Biochemist: This site mixes exposed hydrophobic side chains with histidines, threonines and acidic residues, so a binder must cover greasy patches while giving buried polar groups a partner in place of water. The target is a CheY-like chemotaxis protein from Alphaproteobacteria, and the binder is a nanobody.

Target sequence: MNALTQLAARSRVTVIDDDADGRDDLMDQLRDCDFEPSAVIGHFGQDIDRLLGEVTAQAPDFVICDHKLQPQNMASFHGLEVVRRLVEAKTAAMLLTMYQSTDRLELRAHRHVVPIIMGRDAFDPDYLGTYANVCFREIAEDPVDERRPHRTLIRVDWIDAATQNIDAVVTHWSPDHAVTLPRSCIQPSILPKLTPGSYLLGDVNIGAKSEDDLFFTNVNELVDPQSIHDLA

Starting nanobody: QVQLQESGGGLVQPGGSLRLSCAASGSTFSIDFMGWYRQDPGKGRELVALITVDEQKFYAGSVKGRFTISRDNAKNTVYLEMSSLKPEDTAVYYCNAEQASRGGPHADFWGQGTQVTVSS

Predicted structure:
């Protein structure tokens, strides 16, 4: 297999969740699986650096962060930003989310920097080692196949006039399933040139199992097809 | 169900030419896209050229004007004629095929790759 470290029994797991009941339940589940959970508790406002400092002080082997930290006033920023910063600093971390419709485009725009996102209903602490391995592989710059980007063709099917987000098909992922690509994923210089039927090249993890796991980077080349004439 | 076999790779000097072939065998009905990707060690694959059954052709900007893709539907074979080769073209070249009725990651078929090395 890969040469990455695995989570061992008694690995330290930091939990970041503003909901005390959900947090305590998760920590009990982790203890039942022989991990050593610790929580980050408090009110951080906009001070993500102070939250990250408290995480670092716990010396965690893995971090589990809930996406919404506002309802119980833990933070004004989202767990996405916390996980992004932790992974950037080579700390293995995952994001838990409810996949609310208002979050999906934000998550897609940043999915490339968060190795693992999981719905709360799908999370199983017996598989934490498997989740952590995805992170370890990413930190080692040897991502799992489902996260390995390939530079491939993206077909533009529709452009939203108000937002400039596009509905696109990545044929090597699924030729009959359009996904919405936020305009922020597309290099600004090519946006004015796009029309329905345009083809782009971008880096896409075409091995993803679901559209929520797709990410798009370096979407920066408009491709002009060459074909025999099919004029009517 | 589909197996792809590449051939034609090798060592060539800058400015030289090579012709890659990829023959598809097995359950080859309804192959919609065939083409070529290339890969440097430790990196993801990148599109070089694709061709549809109706012979619509797509090229990466880095190879446009230098490479030509074609297919022989009777033989289920795709060809990549590479000219004006540069050291930057050095890579493992993978043949790819996708069946339209099955689309997506589970319907993709890949060859084992053929090495192209451009050096003096």
């Amino acid at each position: 297999m890969n040469a990455l470290t695995q989570l061992a029994a008694r690995s330290r797991v930091t939990v970041i969740d503003d909901d005390a009941d959900g947090r305590d339940d998760l920590m009990d589940q982790l203890r039942d699986c022989d991990f050593e959970p610790s929580a980050v508790i408090g009110h951080f406002g906009q001070d993500i650096d102070r939250l990250l400092g408290e995480v670092t002080a716990q010396a965690p082997d893995f971090v589990i962060c809930d996406h919404k930290l506002q309802p119980q006033n833990m933070a004004s920023f989202h767990g996405l930003e916390v996980v992004r910063r932790l992974v950037e600093a080579k700390t293995a971390a995952m994001l838990l989310t409810m996949y609310q419709s208002t979050d999906r485009l934000e998550l897609r725009a940043h999915r490339h920097v968060v190795p693992i996102i999981m719905g709360r209903d799908a999370f199983d602490p017996d598989y934490l080692g498997t989740y952590a391995n995805v992170c370890f592989r990413e930190i080692a710059e040897d991502p799992v196949d489902e996260r390995r980007p390939h530079r491939t063709l993206i077909r533009v099917d529709w452009i939203d006039a108000a937002t400039q987000n596009i509905d696109a098909v990545v044929t090597h992922w699924s030729p009959d399933h359009a996904v919405t690509l936020p305009r922020s994923c597309i290099q600004p210089s090519i946006l004015p040139k796009l029309t329905p039927g345009s083809y782009l090249l971008g880096d896409v993890n075409i091995g993803a199992k679901s559209e929520d796991d797709l990410f798009f980077t370096n979407v920066n080349e408009l491709v002009d097809p060459q074909s025999i004439h099919d004029l009517a | 169900q589909v197996q792809l076999q590449e051939s034609g790779g090798g060592l060539v000097q800058p400015g030289g030419s090579l012709r890659l072939s990829c023959a598809a065998s097995g359950s080859t009905f309804s192959i919609d896209f065939m083409g070529w990707y290339r890969q440097d060690p430790g990196k993801g694959r990148e599109l070089v050229a694709l061709i549809t059954v109706d012979e619509q052709k797509f090229y990466a900007g880095s190879v446009k004007g230098r490479f030509t893709i074609s297919r022989d539907n009777a033989k289920n074979t795709v060809y990549l004629e590479m000219s004006s080769l540069k050291p930057e073209d050095t890579a493992v070249y993978y043949c790819n095929a996708e069946q339209a009725s099955r689309g997506g990651p589970h319907a993709d078929f890949w060859g084992q790759g053929t090495q192209v090395t451009v050096s003096s």

Structural biologist: All the structures and outcomes here are computed, and none is measured. Numbering is sequential along each chain, with no antibody scheme. In the starting baseline, the binder's framework residues R45 and L47 pair backbones with target R151, and its Y37 hydrogen-bonds to target T152 and H172.

Biochemist: What does F33->P + Y59->W + D108->E do? F33 in CDR1 rests on target T171, Y59 in CDR2 grazes target V223 and Q226, and D108 in CDR3 hydrogen-bonds to target H172.

Structural biologist: Predicted affinity falls sharply, and no reliable binding mode emerges. Proline may distort the backbone, or the longer glutamate may misplace its carboxylate, but the effects cannot be separated.

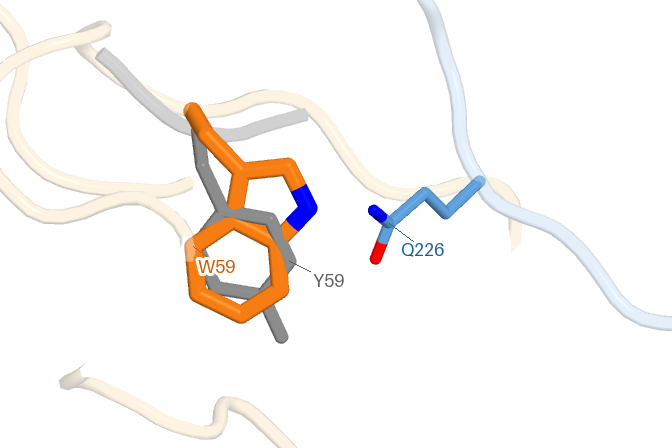
Y59->W is overlaid on the baseline pose near target Q226, with the old side chain gray, the new one orange and the target blue. Throughout, dashed lines are the polar contacts of just the one model drawn; the text counts only contacts that most of the models share.

Biochemist: And E55->R + K57->Y + G104->V + P105->N? In CDR2, E55 skims target Q226 to I228, and K57 pairs backbones with target Q226. In CDR3, G104 brushes target W173 to P175, and P105 lies against target W173.

Structural biologist: Computed binding goes far down, leaving the placement uncertain. Glycine and proline strongly influence loop shape, so replacing both may rearrange CDR3.

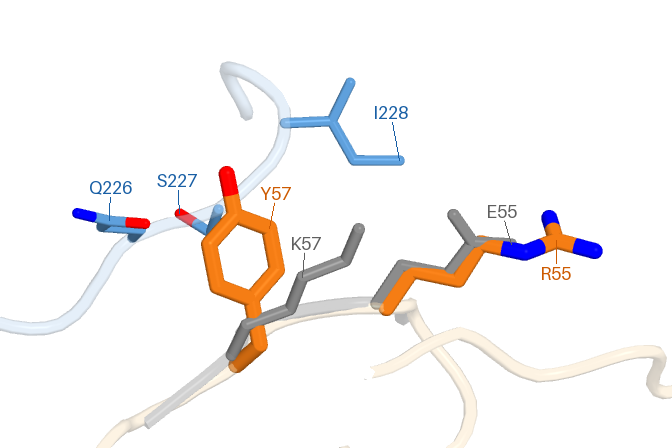
K57->Y and E55->R are overlaid on the baseline pose beside target Q226, S227 and I228.

Biochemist: How about L50->F + D54->N + E55->I + N96->H? In CDR2, L50 lightly touches target L153, D54 has no steady partner, and E55 skims target Q226 to I228. N96 in CDR3 grazes target H172.

Structural biologist: This design is expected to reduce affinity greatly. The new rings could crowd the interface, though there is no dependable pose to confirm it.

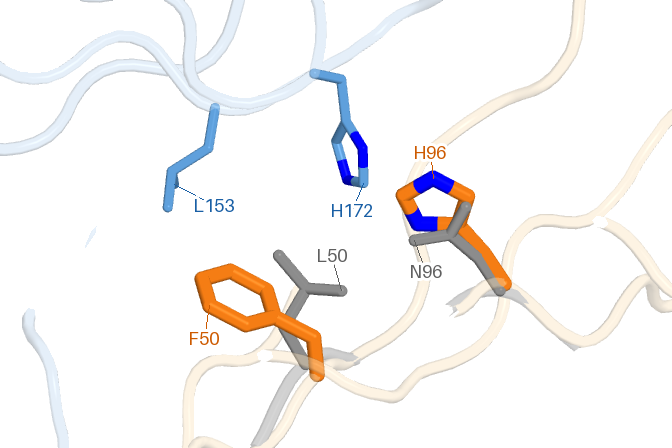
L50->F and N96->H are overlaid on the baseline pose with target L153 and H172.

Biochemist: What about E55->G alone, removing the side chain beside target Q226 to I228?

Structural biologist: Predicted affinity rises, and this becomes the baseline. G55 only brushes target Q226 and I228, while the binder's H106 now settles against target H172. Shedding a negative charge near the loop carrying target D224 may help, though the contacts do not establish that.

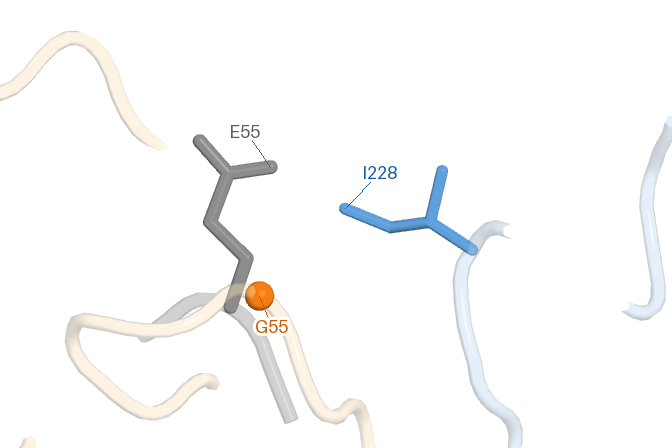
E55->G is shown beside target I228.

Biochemist: From there, what does Q56->T + N96->H + E98->H + S101->F do? Q56 in CDR2 grazes target P225 and Q226. In CDR3, N96 now hydrogen-bonds to target H172, E98 rests on target T171, and S101 skims target P175 and D176.

Structural biologist: Computed binding goes down steeply, with no trustworthy pose. Three added rings may be too bulky for this largely polar patch.

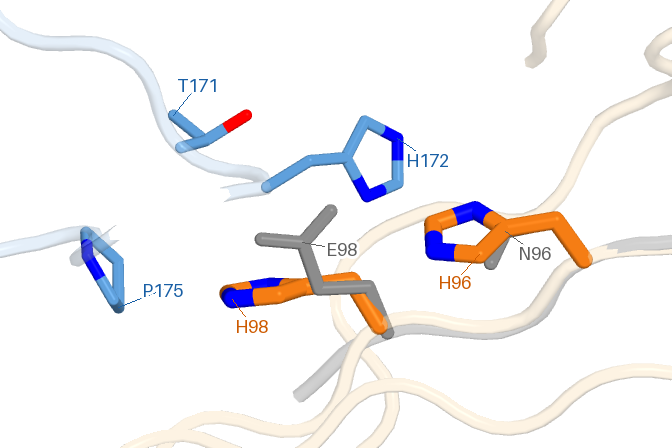
E98->H and N96->H are overlaid on the baseline pose near target T171, H172 and P175.

Biochemist: And Q56->M + E98->L + G103->H? The first two positions have those same contacts, and the backbone of G103 in CDR3 hydrogen-bonds to target D176.

Structural biologist: Predicted affinity falls. M56 lies against target P225 and L98 against target T171, but the binder shifts and H103 has no steady partner. The binder's H106 loses its packing with target H172, and its D108 loses the hydrogen bond there. Those losses probably outweigh the hydrophobic contacts.

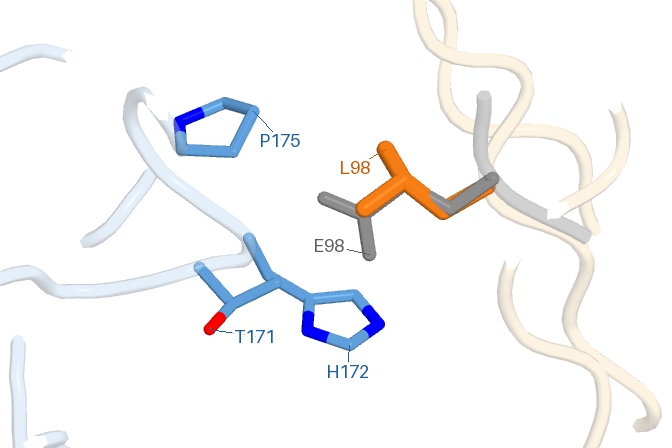
E98->L is shown with target T171, H172 and P175.

Biochemist: What of D108->N by itself? It turns the acid that hydrogen-bonds to target H172 into an amide of similar size.

Structural biologist: It is expected to reduce affinity severely. N108 leans on target H172 and bonds to its backbone instead. The binder's L50, Q56 and K57 gain packing, while its E98 and H106 lose theirs. Aspartate's charge probably suits the histidine ring in a way a neutral amide cannot match.

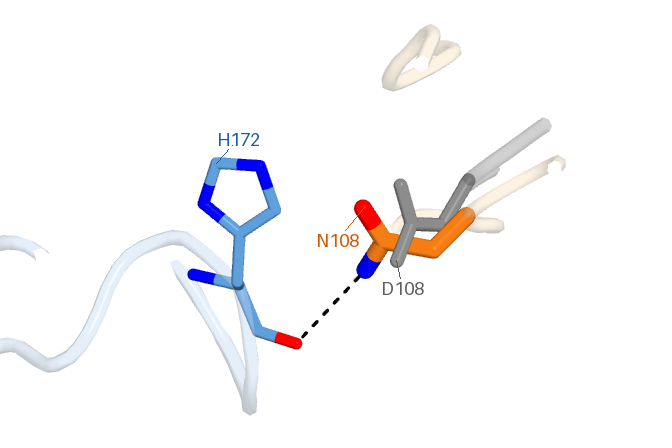
D108->N is shown beside target H172.

Biochemist: How does Y59->S + S101->N + D108->H fare? Y59 now rests on target Q226, S101 skims target P175 and D176, and D108 bonds to target H172.

Structural biologist: Predicted affinity falls a long way, and the placement is unreliable. Losing the aspartate could be enough, although removing the tyrosine ring may also cost something.

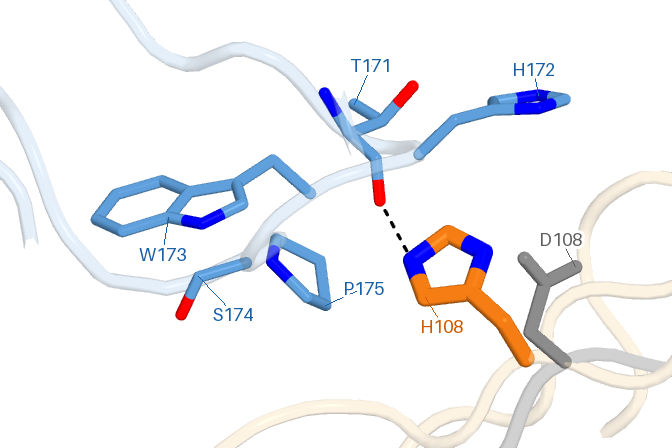
D108->H is shown with target T171 through P175.

Biochemist: Consider G55->L + K57->T + F58->L, all in CDR2. G55 brushes target Q226 and I228, K57 pairs backbones with target Q226, and F58 nestles among target L153, Y199, V223 and P225.

Structural biologist: Computed binding goes down heavily, without a convincing pose. Leucine may fill that hydrophobic patch less well than a broad aromatic ring, but the other edits could share the blame.

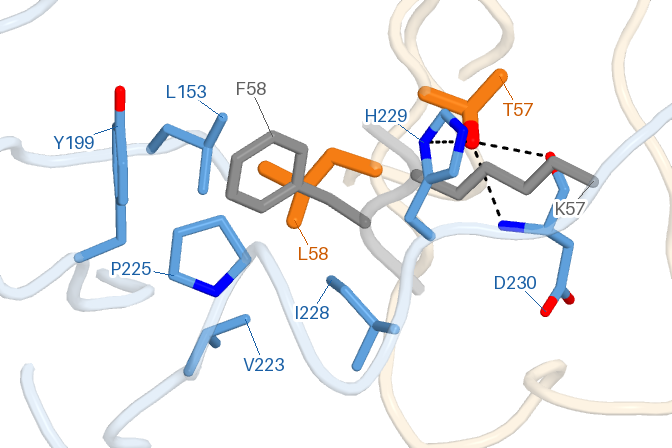
F58->L and K57->T are shown with target residues including L153, Y199, V223 and P225.

Biochemist: And L50->W + R102->I + G103->S? L50 lightly touches target L153. In CDR3, R102 grazes target D176, to which the binder's G103 makes its backbone bond.

Structural biologist: Predicted affinity falls drastically, and no clear pose emerges. Tryptophan may not fit, or serine may disfavor a turn that glycine allows.

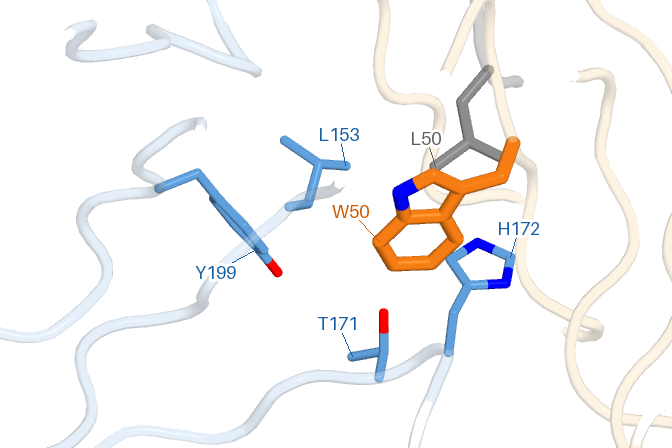
L50->W is shown with target L153, T171, H172 and Y199.

Biochemist: What about K57->R + E98->Q + R102->G? K57 pairs backbones with target Q226, E98 rests on target T171, and R102 grazes target D176.

Structural biologist: Together they are expected to enhance affinity, so all three join the baseline. R57 keeps the backbone pairing and G102 the light contact. Q98 hydrogen-bonds to target T171 and H172 and lies against that histidine, while the binder's N96 loses its bond there. An amide both donates and accepts hydrogen bonds, which plausibly suits this patch, but no design isolates that edit.

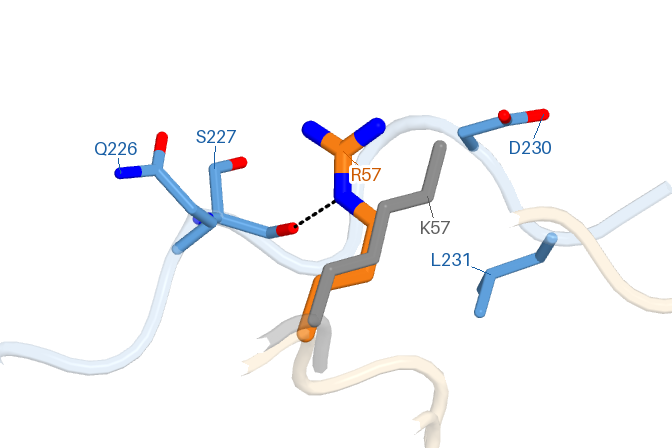
K57->R is shown with target Q226, S227, D230 and L231.

Biochemist: What does G55->K do? The glycine now just reaches target S227 and I228.

Structural biologist: Predicted affinity is essentially unchanged, so the baseline keeps glycine. K55 only skims target Q226 and I228. Since a long side chain is tolerated, the earlier gain more likely reflects losing glutamate than gaining flexibility.

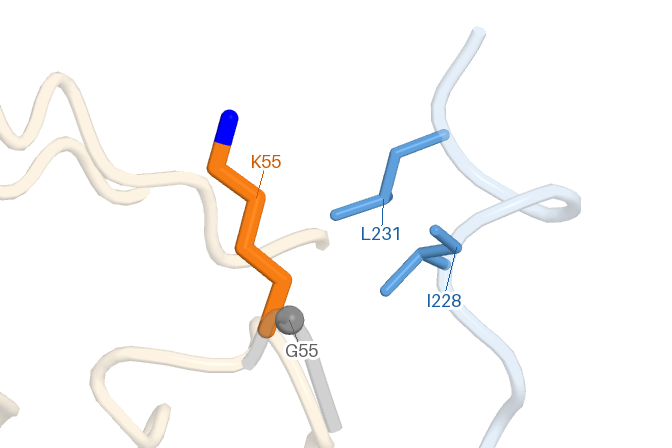
G55->K is shown near target I228 and L231.

Biochemist: And V53->S + Q56->R + Q99->R + H106->A? V53 in CDR2 and Q99 in CDR3 have no steady partners. Q56 grazes target P225, Q226 and I228, and H106 in CDR3 now only brushes target H172, W173 and I206.

Structural biologist: Computed binding goes up, and all four edits enter the baseline. R56 lies against target P225, A106 sits on target P175, and the binder's S101 gains a hydrogen bond to target D176. S53 and R99 still lack steady partners. The smaller alanine may let CDR3 settle closer, and added positive charge may suit the site's acidic residues, but the credit belongs to the set.

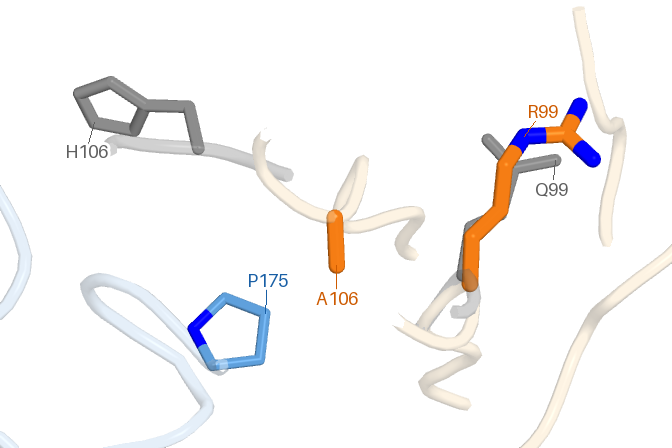
H106->A and Q99->R are shown with target P175, with the earlier binder overlaid on the new pose.

Biochemist: How about R56->M + F58->L + Y59->F? R56 rests on target P225, F58 on target L153, Y199, V223 and P225, and Y59 on target Q226.

Structural biologist: Predicted affinity falls sharply, with no reliable pose, and the baseline stays. Both designs containing F58->L fare badly, which suggests that the ring matters, though neither tests it alone.

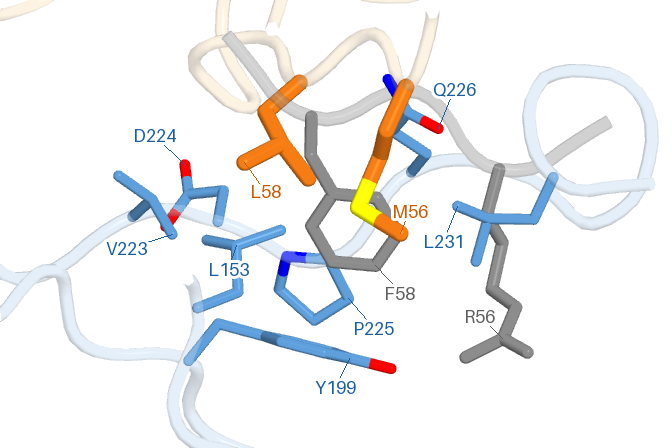
F58->L and R56->M are shown with target residues including L153, Y199, V223 and P225.

Biochemist: Which design is best overall?

Structural biologist: The one carrying V53->S + E55->G + Q56->R + K57->R + E98->Q + Q99->R + R102->G + H106->A. Its predicted affinity is far above the starting design's, and its interface is modelled with confidence.

Its sequence: QVQLQESGGGLVQPGGSLRLSCAASGSTFSIDFMGWYRQDPGKGRELVALITSDGRRFYAGSVKGRFTISRDNAKNTVYLEMSSLKPEDTAVYYCNAQRASGGGPAADFWGQGTQVTVSS

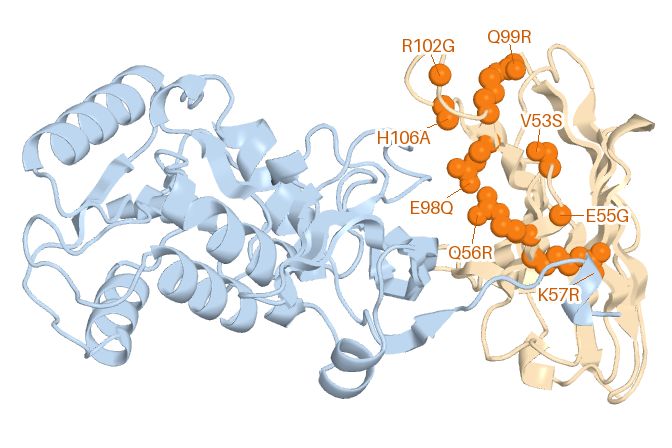
The whole final complex shows the target in pale blue and the binder in pale orange, with side chains that differ from the start as orange spheres.

Biochemist: So what does this target want from a binder?

Structural biologist: The predictions favor a binder anchored partly by its framework, although no edit tests those positions. Its R45 and L47 pair backbones with target R151, Y37 bonds to target T152 and H172, G61 bonds through its backbone to target E221, and W110 leans on target H172.

In CDR2, they favor aromatic F58 on the hydrophobic patch, modestly sized L50 against target L153, and Y59 against target Q226. The long arginines at 56 and 57 reach target P225 and L231 respectively, and position 55 does better with glycine or lysine than with glutamate.

In CDR3, they favor aspartate at 108 for target H172, the clearest single requirement. An amide at 98 appears to suit target T171 and H172, as small residues at 101 and 106 suit target P175 and D176. The predictions argue against neutralizing the binder's D108 and, less certainly because those edits come in groups, against shrinking its F58, adding rings at 50 or 96, or replacing its G103.